The surface our binder covers is a stretch of beta strands, flanked by a helix, some loops and the C-terminal tail. It offers greasy side chains and prolines, with charged residues around them. It belongs to a RelE/ParE family toxin of a type II toxin-antitoxin system from Embleya hyalina.

Here is the target: MSYAVAYAPAAEVELRRLGPDPLRAFERGMGVLARDPYGHGSGPARAGYEDCRDATVADVVIRYEVSKSVLRVTVVRATPSPF

And here is our starting design, a helical minibinder of 91 residues: MSEKERLIERLGRRTLKELSKKRGENGEEIVEKMLKIVIRELKYLKKIPGKDEKKFKRIARFIVELLDMFVDEDSSEEIKELFRKLKKLAK

Computed backbone of the complex, before any changes:
Amino acid sequence: MSYAVAYAPAAEVELRRLGPDPLRAFERGMGVLARDPYGHGSGPARAGYEDCRDATVADVVIRYEVSKSVLRVTVVRATPSPF
Amino acid sequence: MSEKERLIERLGRRTLKELSKKRGENGEEIVEKMLKIVIRELKYLKKIPGKDEKKFKRIARFIVELLDMFVDEDSSEEIKELFRKLKKLAK
Repeated sequence: MSYAVAYAPAAEVELRRLGPDPLRAFERGMGVLARDPYGHGSGPARAGYEDCRDATVADVVIRYEVSKSVLRVTVVRATPSPF
Repeated sequence: MSEKERLIERLGRRTLKELSKKRGENGEEIVEKMLKIVIRELKYLKKIPGKDEKKFKRIARFIVELLDMFVDEDSSEEIKELFRKLKKLAK
């Protein structure tokens, strides 16, 4: 079972700045994350808030929210690494 | 690559590495420490002359945006004040 992925406007703006190859890599990584949004390499953005999480996906640092009731991951912030 | 660009790149990589450890109860200590380090280093780096500051500004923006992810209304007043100083410095 896999979560649907949605993007807040602030994250979309940053992701549009990616070229096609980094964007494809990011999208593949989000597919993996969506299958296990609590998995390795992610963690709560703050102690006690398990559904607001940070991760690095294909060199993009993201913050995302997990909505279990509707099986959705919403990327609320995205910061592509210049490295 | 200029010395200024090399140093800001090192700072950006260090910030990313340290904030990747932010999990659990020590998160605010890590954020406060990194804010202090970044402010100190940016003050120094801004004094280094450079004619093409495009890469420097891009990495400084990345550092600010990365730290912004970890500073919110629930952060301590010290952390919020440090972040305001950083934003002003990185303009």

All the structures and effects we discuss come from a prediction model, so real binding may differ. At the start, the binder's third helix lies along the target, with Phe62 against the tail and Met69 on the strands, while its first helix reaches the target's terminal Phe83. Each variant mutates the running best, the best binder so far, and is compared with it.

## Two tryptophans

Against the target, the Arg13Trp + Lys22Trp form is predicted to perform far worse than the running best. The binder's Arg13 originally rests on the target's Phe83, while Lys22 sits in a loop with no steady partner. With both replaced by bulky rings, the model cannot place the binder confidently, and we cannot tell which mutation is responsible.

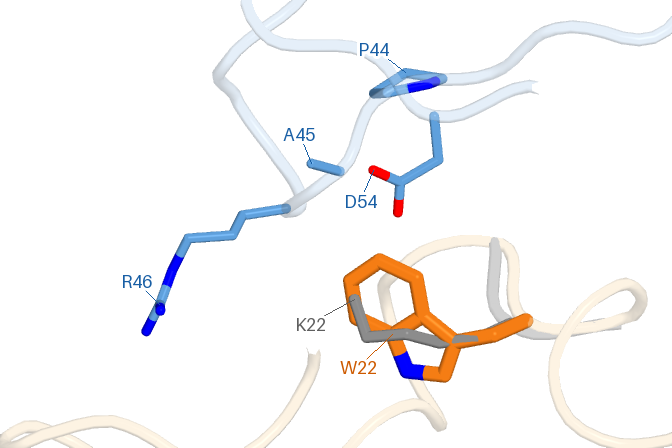
Lys22Trp near the target's Pro44, Ala45, Arg46 and Asp54, with the old side chain gray, the new one orange and target residues blue. Throughout, dashed lines are the polar contacts of just the one model drawn; a bond that most other predictions lack is treated as absent in the text.

## A larger ring at 62

The short version for Phe62Trp: likely worse binding. The phenylalanine lies along the target's tail, from Thr79 to Phe83. Tryptophan keeps most of that and hydrogen-bonds to the backbone of Pro80, but gives up Thr79, which the binder's Met69 now touches. Perhaps the double ring fits this surface less comfortably.

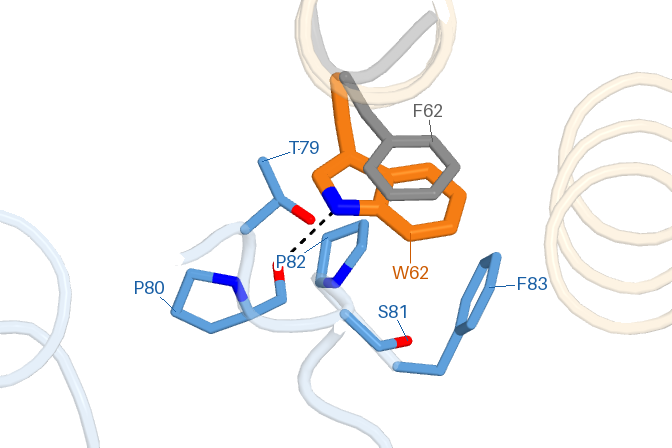
Phe62Trp beside target residues Thr79 to Phe83.

## A longer acid at 68

Predicted affinity following Asp68Glu turns out about the same. Either acid forms a salt bridge with the target's Arg77, so the extra carbon seems tolerated here. Nearby, the binder's Arg61 and Glu65 pick up the target's Arg17, with no net benefit. We keep aspartate.

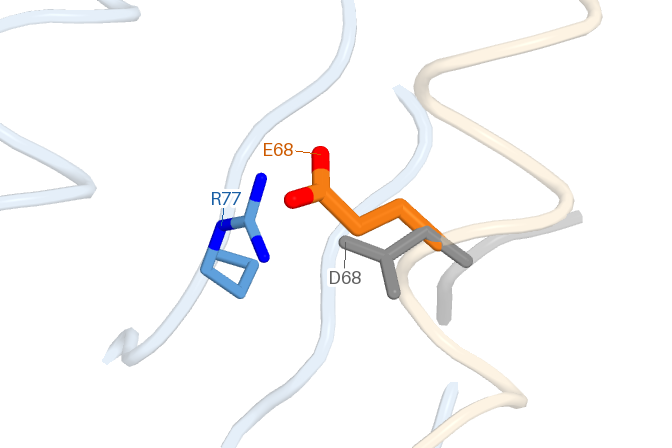
Asp68Glu with the target's Arg77.

## A charge at 62

Against the running best, Phe62Lys is predicted to leave us with a poorer binder. A flat ring against the target's tail becomes a flexible, charged chain, and the complex no longer has a reliable arrangement. Presumably lysine cannot replace the broad contact that a ring makes with proline and phenylalanine.

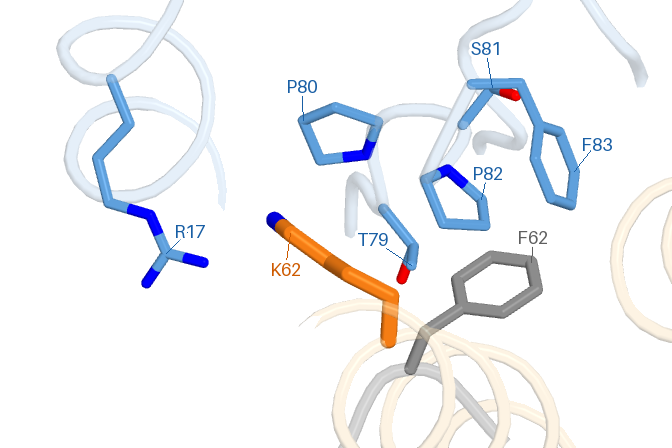
Phe62Lys with the target's Arg17 and Thr79 to Phe83.

## Acids at 12 and 69

The interface for Gly12Asp + Met69Glu is likely far worse than that of the running best. The binder's Gly12 only grazes the target's Phe83, whereas Met69 nestles against Val61, Ile62 and Arg77 and makes a backbone hydrogen bond to Arg63. The variant cannot be positioned with confidence. Burying a charge at either spot could be costly.

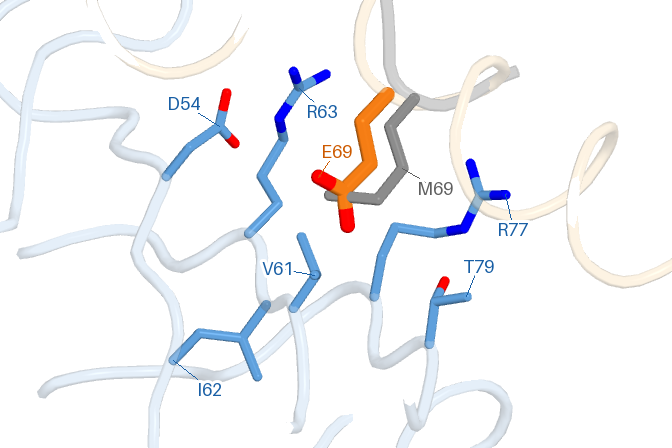
Met69Glu, laid onto the earlier design's pose, with the target's Val61, Ile62, Arg63 and Arg77.

## Positions 9 and 65

The binder bearing Glu9Asp + Glu65Lys is expected to stick to the target better than the running best. Glu65 sits close to the target's Glu14, acid against acid. Lysine turns that into a salt bridge and lies against Glu14, although it also nears the target's positive Arg17. Meanwhile, shortening residue 9 leaves it just brushing the target's Phe83. The charge reversal is an attractive explanation, but it is not tested alone. Both mutations carry forward.

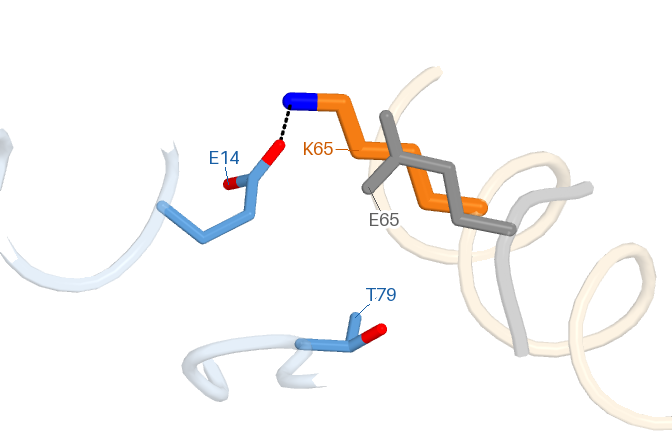
Glu65Lys with the target's Glu14 and Thr79.

## Positions 65 and 69

The Lys65Arg + Met69His form performs far worse than the running best in the prediction. Arginine preserves the salt bridge to the target's Glu14 and leans on Thr79. Histidine retains methionine's partners and adds hydrogen bonds to the target's Thr79 and Arg63 backbone. These contacts do not explain the drop, though a polar ring may be expensive to bury against Val61 and Ile62.

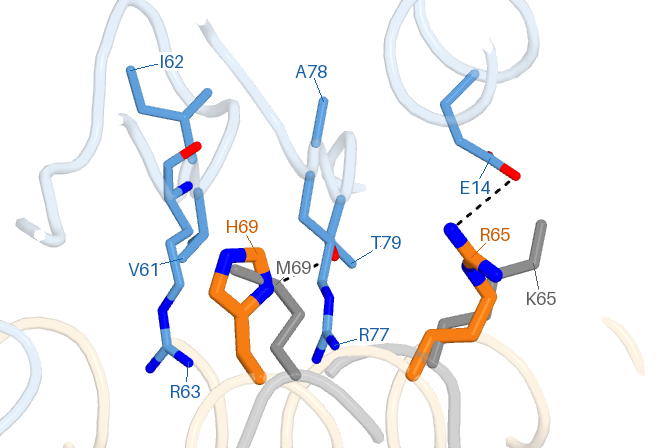
Lys65Arg + Met69His with the target's Glu14, Val61 to Arg63 and Arg77 to Thr79.

## Threonine at 66

For Leu66Thr, the short version is likely much worse binding. Leucine, in the third helix, packs against the target's Val61. Threonine loses that contact and scarcely reaches the target's Thr79. A smaller, more polar side chain probably leaves this greasy patch poorly covered.

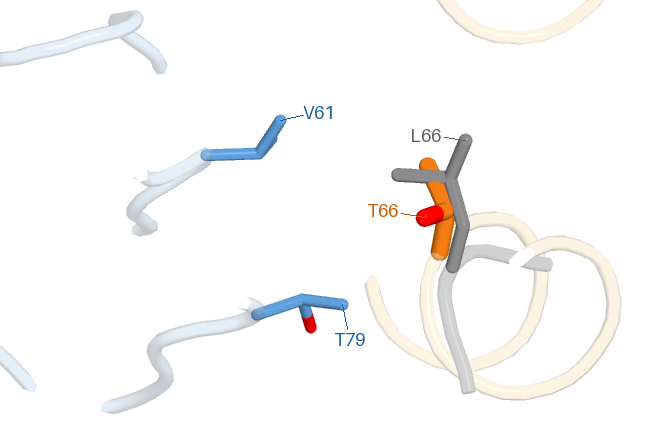
Leu66Thr with the target's Val61 and Thr79.

## Positions 9 and 74

Computed affinity following Asp9Met + Asp74Pro comes out lower. Methionine lies more fully on the target's Phe83, while the binder's Ile59 shifts from Phe83 to Pro82. In the loop after the third helix, proline removes Asp74's salt bridge with the target's Arg46 and restricts the backbone. That lost bridge is a plausible cost, but either mutation could contribute.

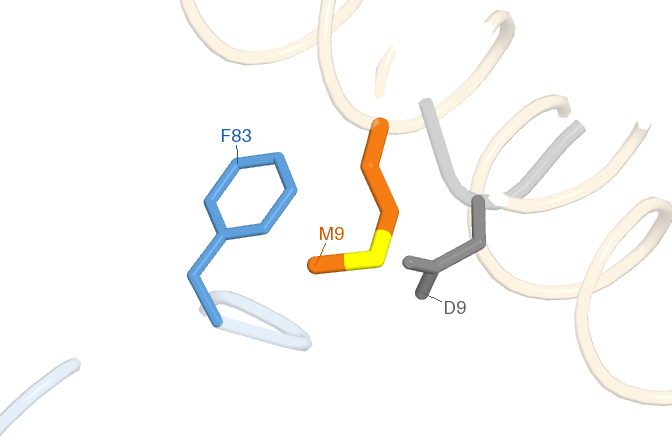
Asp9Met with the target's Phe83.

## Phenylalanine at 69

Met69Phe is predicted to make a far poorer binder than the running best. The ring keeps methionine's contacts and also presses on the target's Arg63 and Thr79. Notice that touching more need not mean fitting better. Phenylalanine is hydrophobic too, so we might suspect its rigid shape.

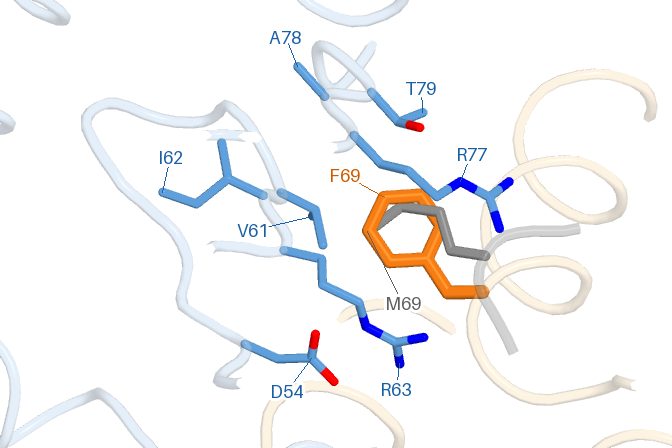
Met69Phe with the target's Val61 to Arg63 and Arg77 to Thr79.

## Positions 16 and 23

With Leu16Ala + Arg23Leu, the interface is likely much worse than the running best's. Leu16, in the first helix, lightly touches the target's Val61, Ser81 and Phe83. Arg23, in a loop, pairs with the target's Asp54, although it is also near the positive Arg63. Neither replacement holds a steady contact, so we lose light packing and a salt bridge together.

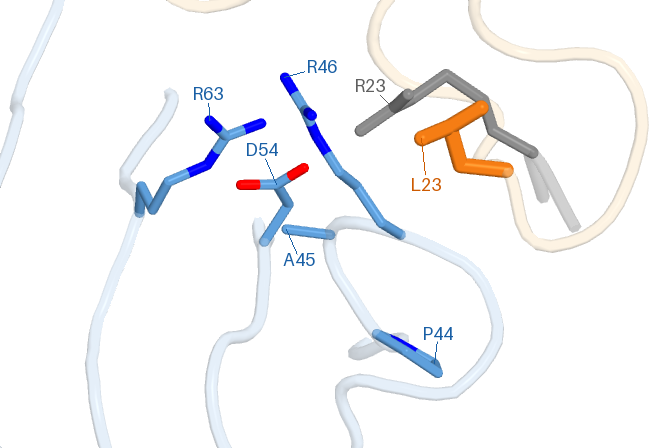
Arg23Leu near the target's Pro44 to Arg46, Asp54 and Arg63.

## Positions 66 and 70

The binder bearing Leu66Ile + Phe70His should stick about as well as the running best, according to the model. Isoleucine trades the target's Val61 for Thr79, and histidine, like phenylalanine, only skims Asp54 and Arg63. Recall that threonine also loses Val61 and fares badly, so hydrophobic bulk at 66 may matter more than the exact partner. Neither mutation is kept.

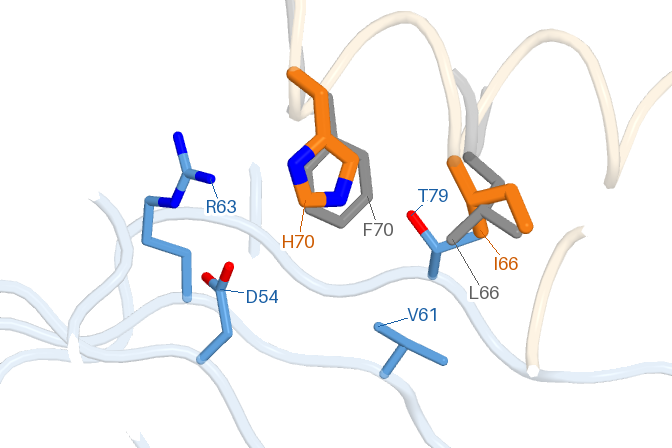
Leu66Ile + Phe70His with the target's Asp54, Val61, Arg63 and Thr79.

## Tyrosine at 55

Against the target, the Lys55Tyr form is predicted to outperform the running best. This lysine in the third helix has no steady partner, whereas tyrosine just reaches the target's Phe83. The binder's Ile59 gains contact with Pro82, and Phe62 lets go of Pro80. The ring may help enclose the tail, though so light a touch is an incomplete explanation. Tyr55 carries forward.

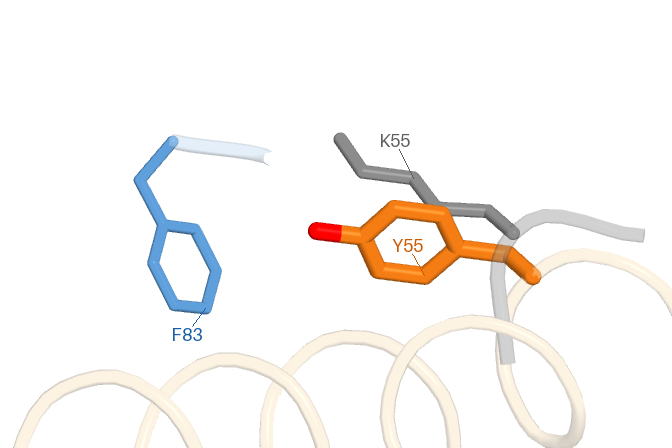
Lys55Tyr with the target's Phe83.

## Positions 58 and 62

In short, Arg58Met + Phe62Val likely binds far worse. Arg58 only brushes the target's Pro82, and methionine finds no lasting partner. Valine at 62 holds Pro82 but loses Thr79, Ser81 and Phe83, and the binder's Ile59 also comes off Pro82. The mutations come together, but the result fits a need for a broad ring against the tail.

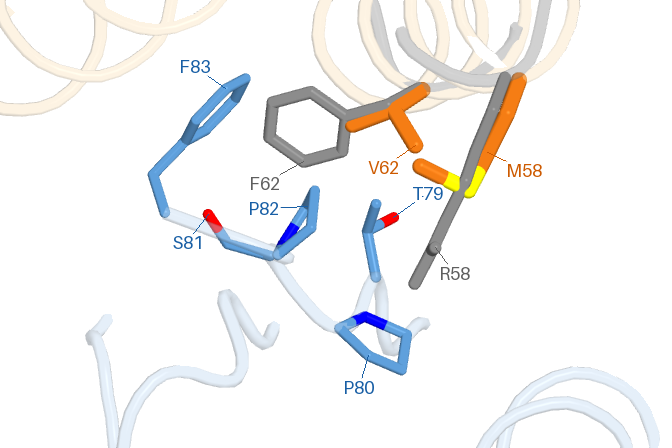
Arg58Met + Phe62Val beside target residues Thr79 to Phe83.

## Glutamates at 9 and 68

Modelled affinity following Asp9Glu + Asp68Glu turns out much lower. Glu9 packs on the target's Phe83 again, and Glu68 maintains the bridge to Arg77, so the contacts offer no clear reason. Asp68Glu alone was neutral earlier, which casts suspicion on position 9, but that was in a different design.

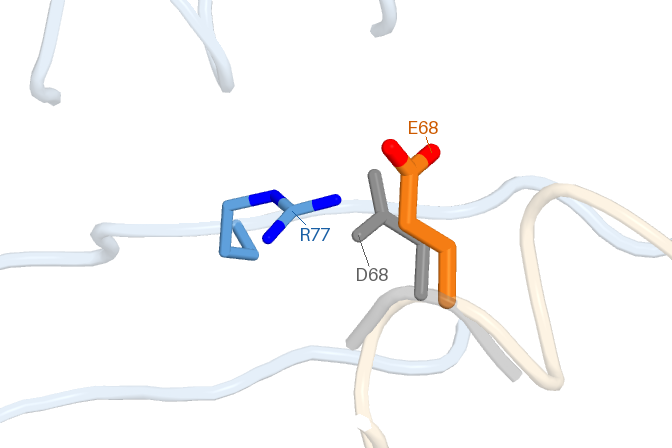
Asp68Glu with the target's Arg77.

## An isomer at 59

Against the running best, Ile59Leu is predicted to give a much poorer binder. Both residues lie on the target's Pro82 and Phe83, and differ only in where they branch. Farther away, the binder's Lys22 gains a hydrogen bond to the target's Ala45 backbone but approaches the positive Arg63. The contacts leave so large a loss unexplained, though exact shape may matter here.

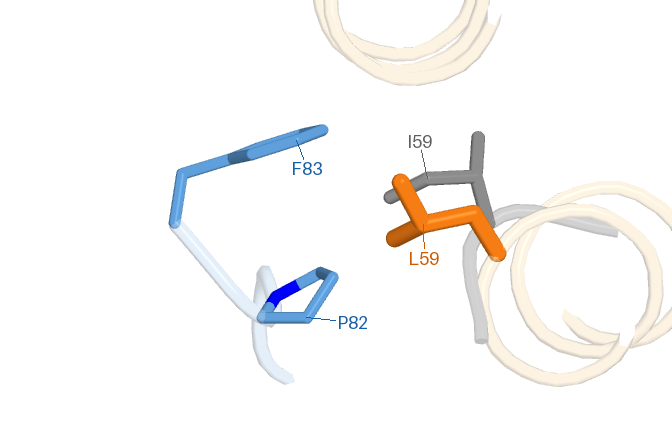
Ile59Leu with the target's Pro82 and Phe83.

## Aspartate at 16, lysine at 23

The interface for Leu16Asp + Arg23Lys is likely worse than that of the running best. Aspartate swaps leucine's light contacts for a hydrogen bond to the target's Ser81. Arg23, by now only grazing the target's Asp54, becomes a lysine skimming Ser42 to Pro44. The new bond may not repay placing a charge near the target's Val61 and Phe83.

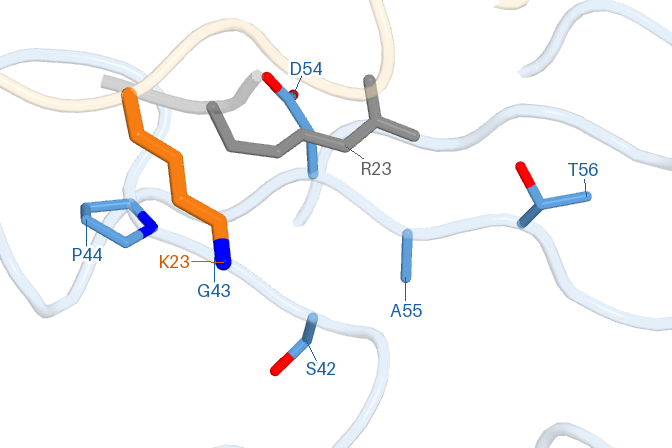
Arg23Lys with the target's Ser42 to Pro44 and Asp54 to Thr56.

## Hydroxyls at 62 and 79

The binder bearing Phe62Tyr + Ile79Thr is predicted to stick better than the running best. Tyrosine preserves the ring's contacts with the target's Thr79, Ser81, Pro82 and Phe83. The binder's own residue 79, in its fourth helix, has no steady target contact before or after. The gains appear in the first helix, where Asp9 settles on the target's Phe83, Leu16 meets Asp59, and Ser20 hydrogen-bonds to Thr56. Either mutation might encourage this seating, and both carry forward.

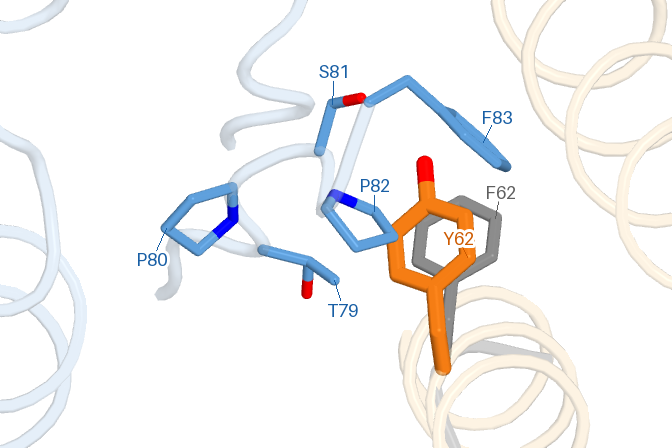
Phe62Tyr beside target residues Thr79 to Phe83.

## Leucine at 69

The Met69Leu form is expected to perform worse than the running best. Leucine keeps the target's Val61 and Arg77 and the backbone bond to Arg63, but packs on Arg63 instead of Ile62. Methionine's slender, flexible chain may follow these strands better than a branch or a ring. We keep Met69.

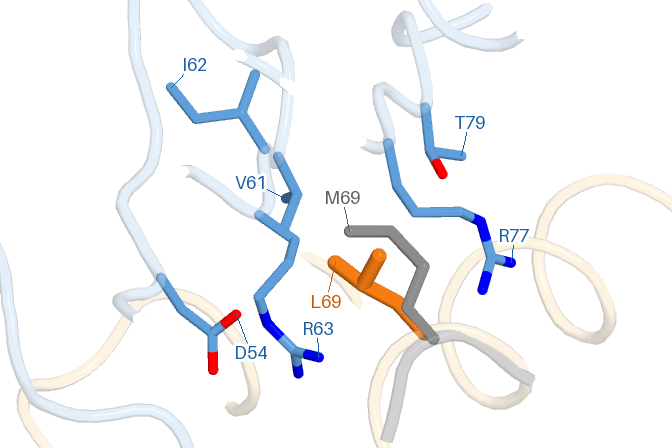
Met69Leu with the target's Val61 to Arg63, Arg77 and Thr79.

## What this target wants

The best design overall carries Glu9Asp + Lys55Tyr + Phe62Tyr + Glu65Lys + Ile79Thr. It has a confidently modelled interface and is predicted to bind far better than the start.

Its sequence is: MSEKERLIDRLGRRTLKELSKKRGENGEEIVEKMLKIVIRELKYLKKIPGKDEKYFKRIARYIVKLLDMFVDEDSSEETKELFRKLKKLAK

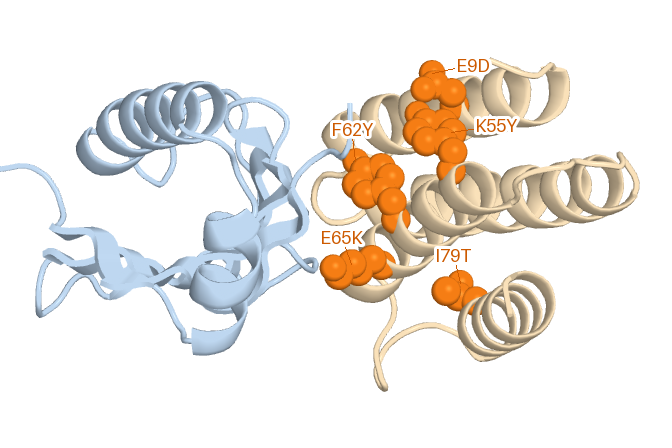
The final complex, with the target pale blue, the binder pale orange and side chains that differ from the start as orange spheres.

The predictions favor a hydrophobic strip along the binder's third helix. Against the target's tail, that means a single aromatic ring at 62, isoleucine at 59 and tyrosine at 55. Against the strands around the target's Val61, it means methionine at 69 and a sizeable hydrophobic residue at 66. The first helix supports this, with Asp9 and Arg13 on the target's Phe83, Leu16 on Asp59 and Ser20 on Thr56.

Around that strip, the favored designs match charges: binder Lys65 with target Glu14, an acid at 68 with Arg77, and Asp74 with Arg46. The evidence for 65 and 74 comes only from paired mutations.

The predictions argue against shrinking, enlarging or charging the ring at 62, putting threonine at 66, and making even conservative swaps at 59 or 69. Here, extra contacts often accompany weaker predicted binding, so the fit of each side chain appears to matter more than how much it touches.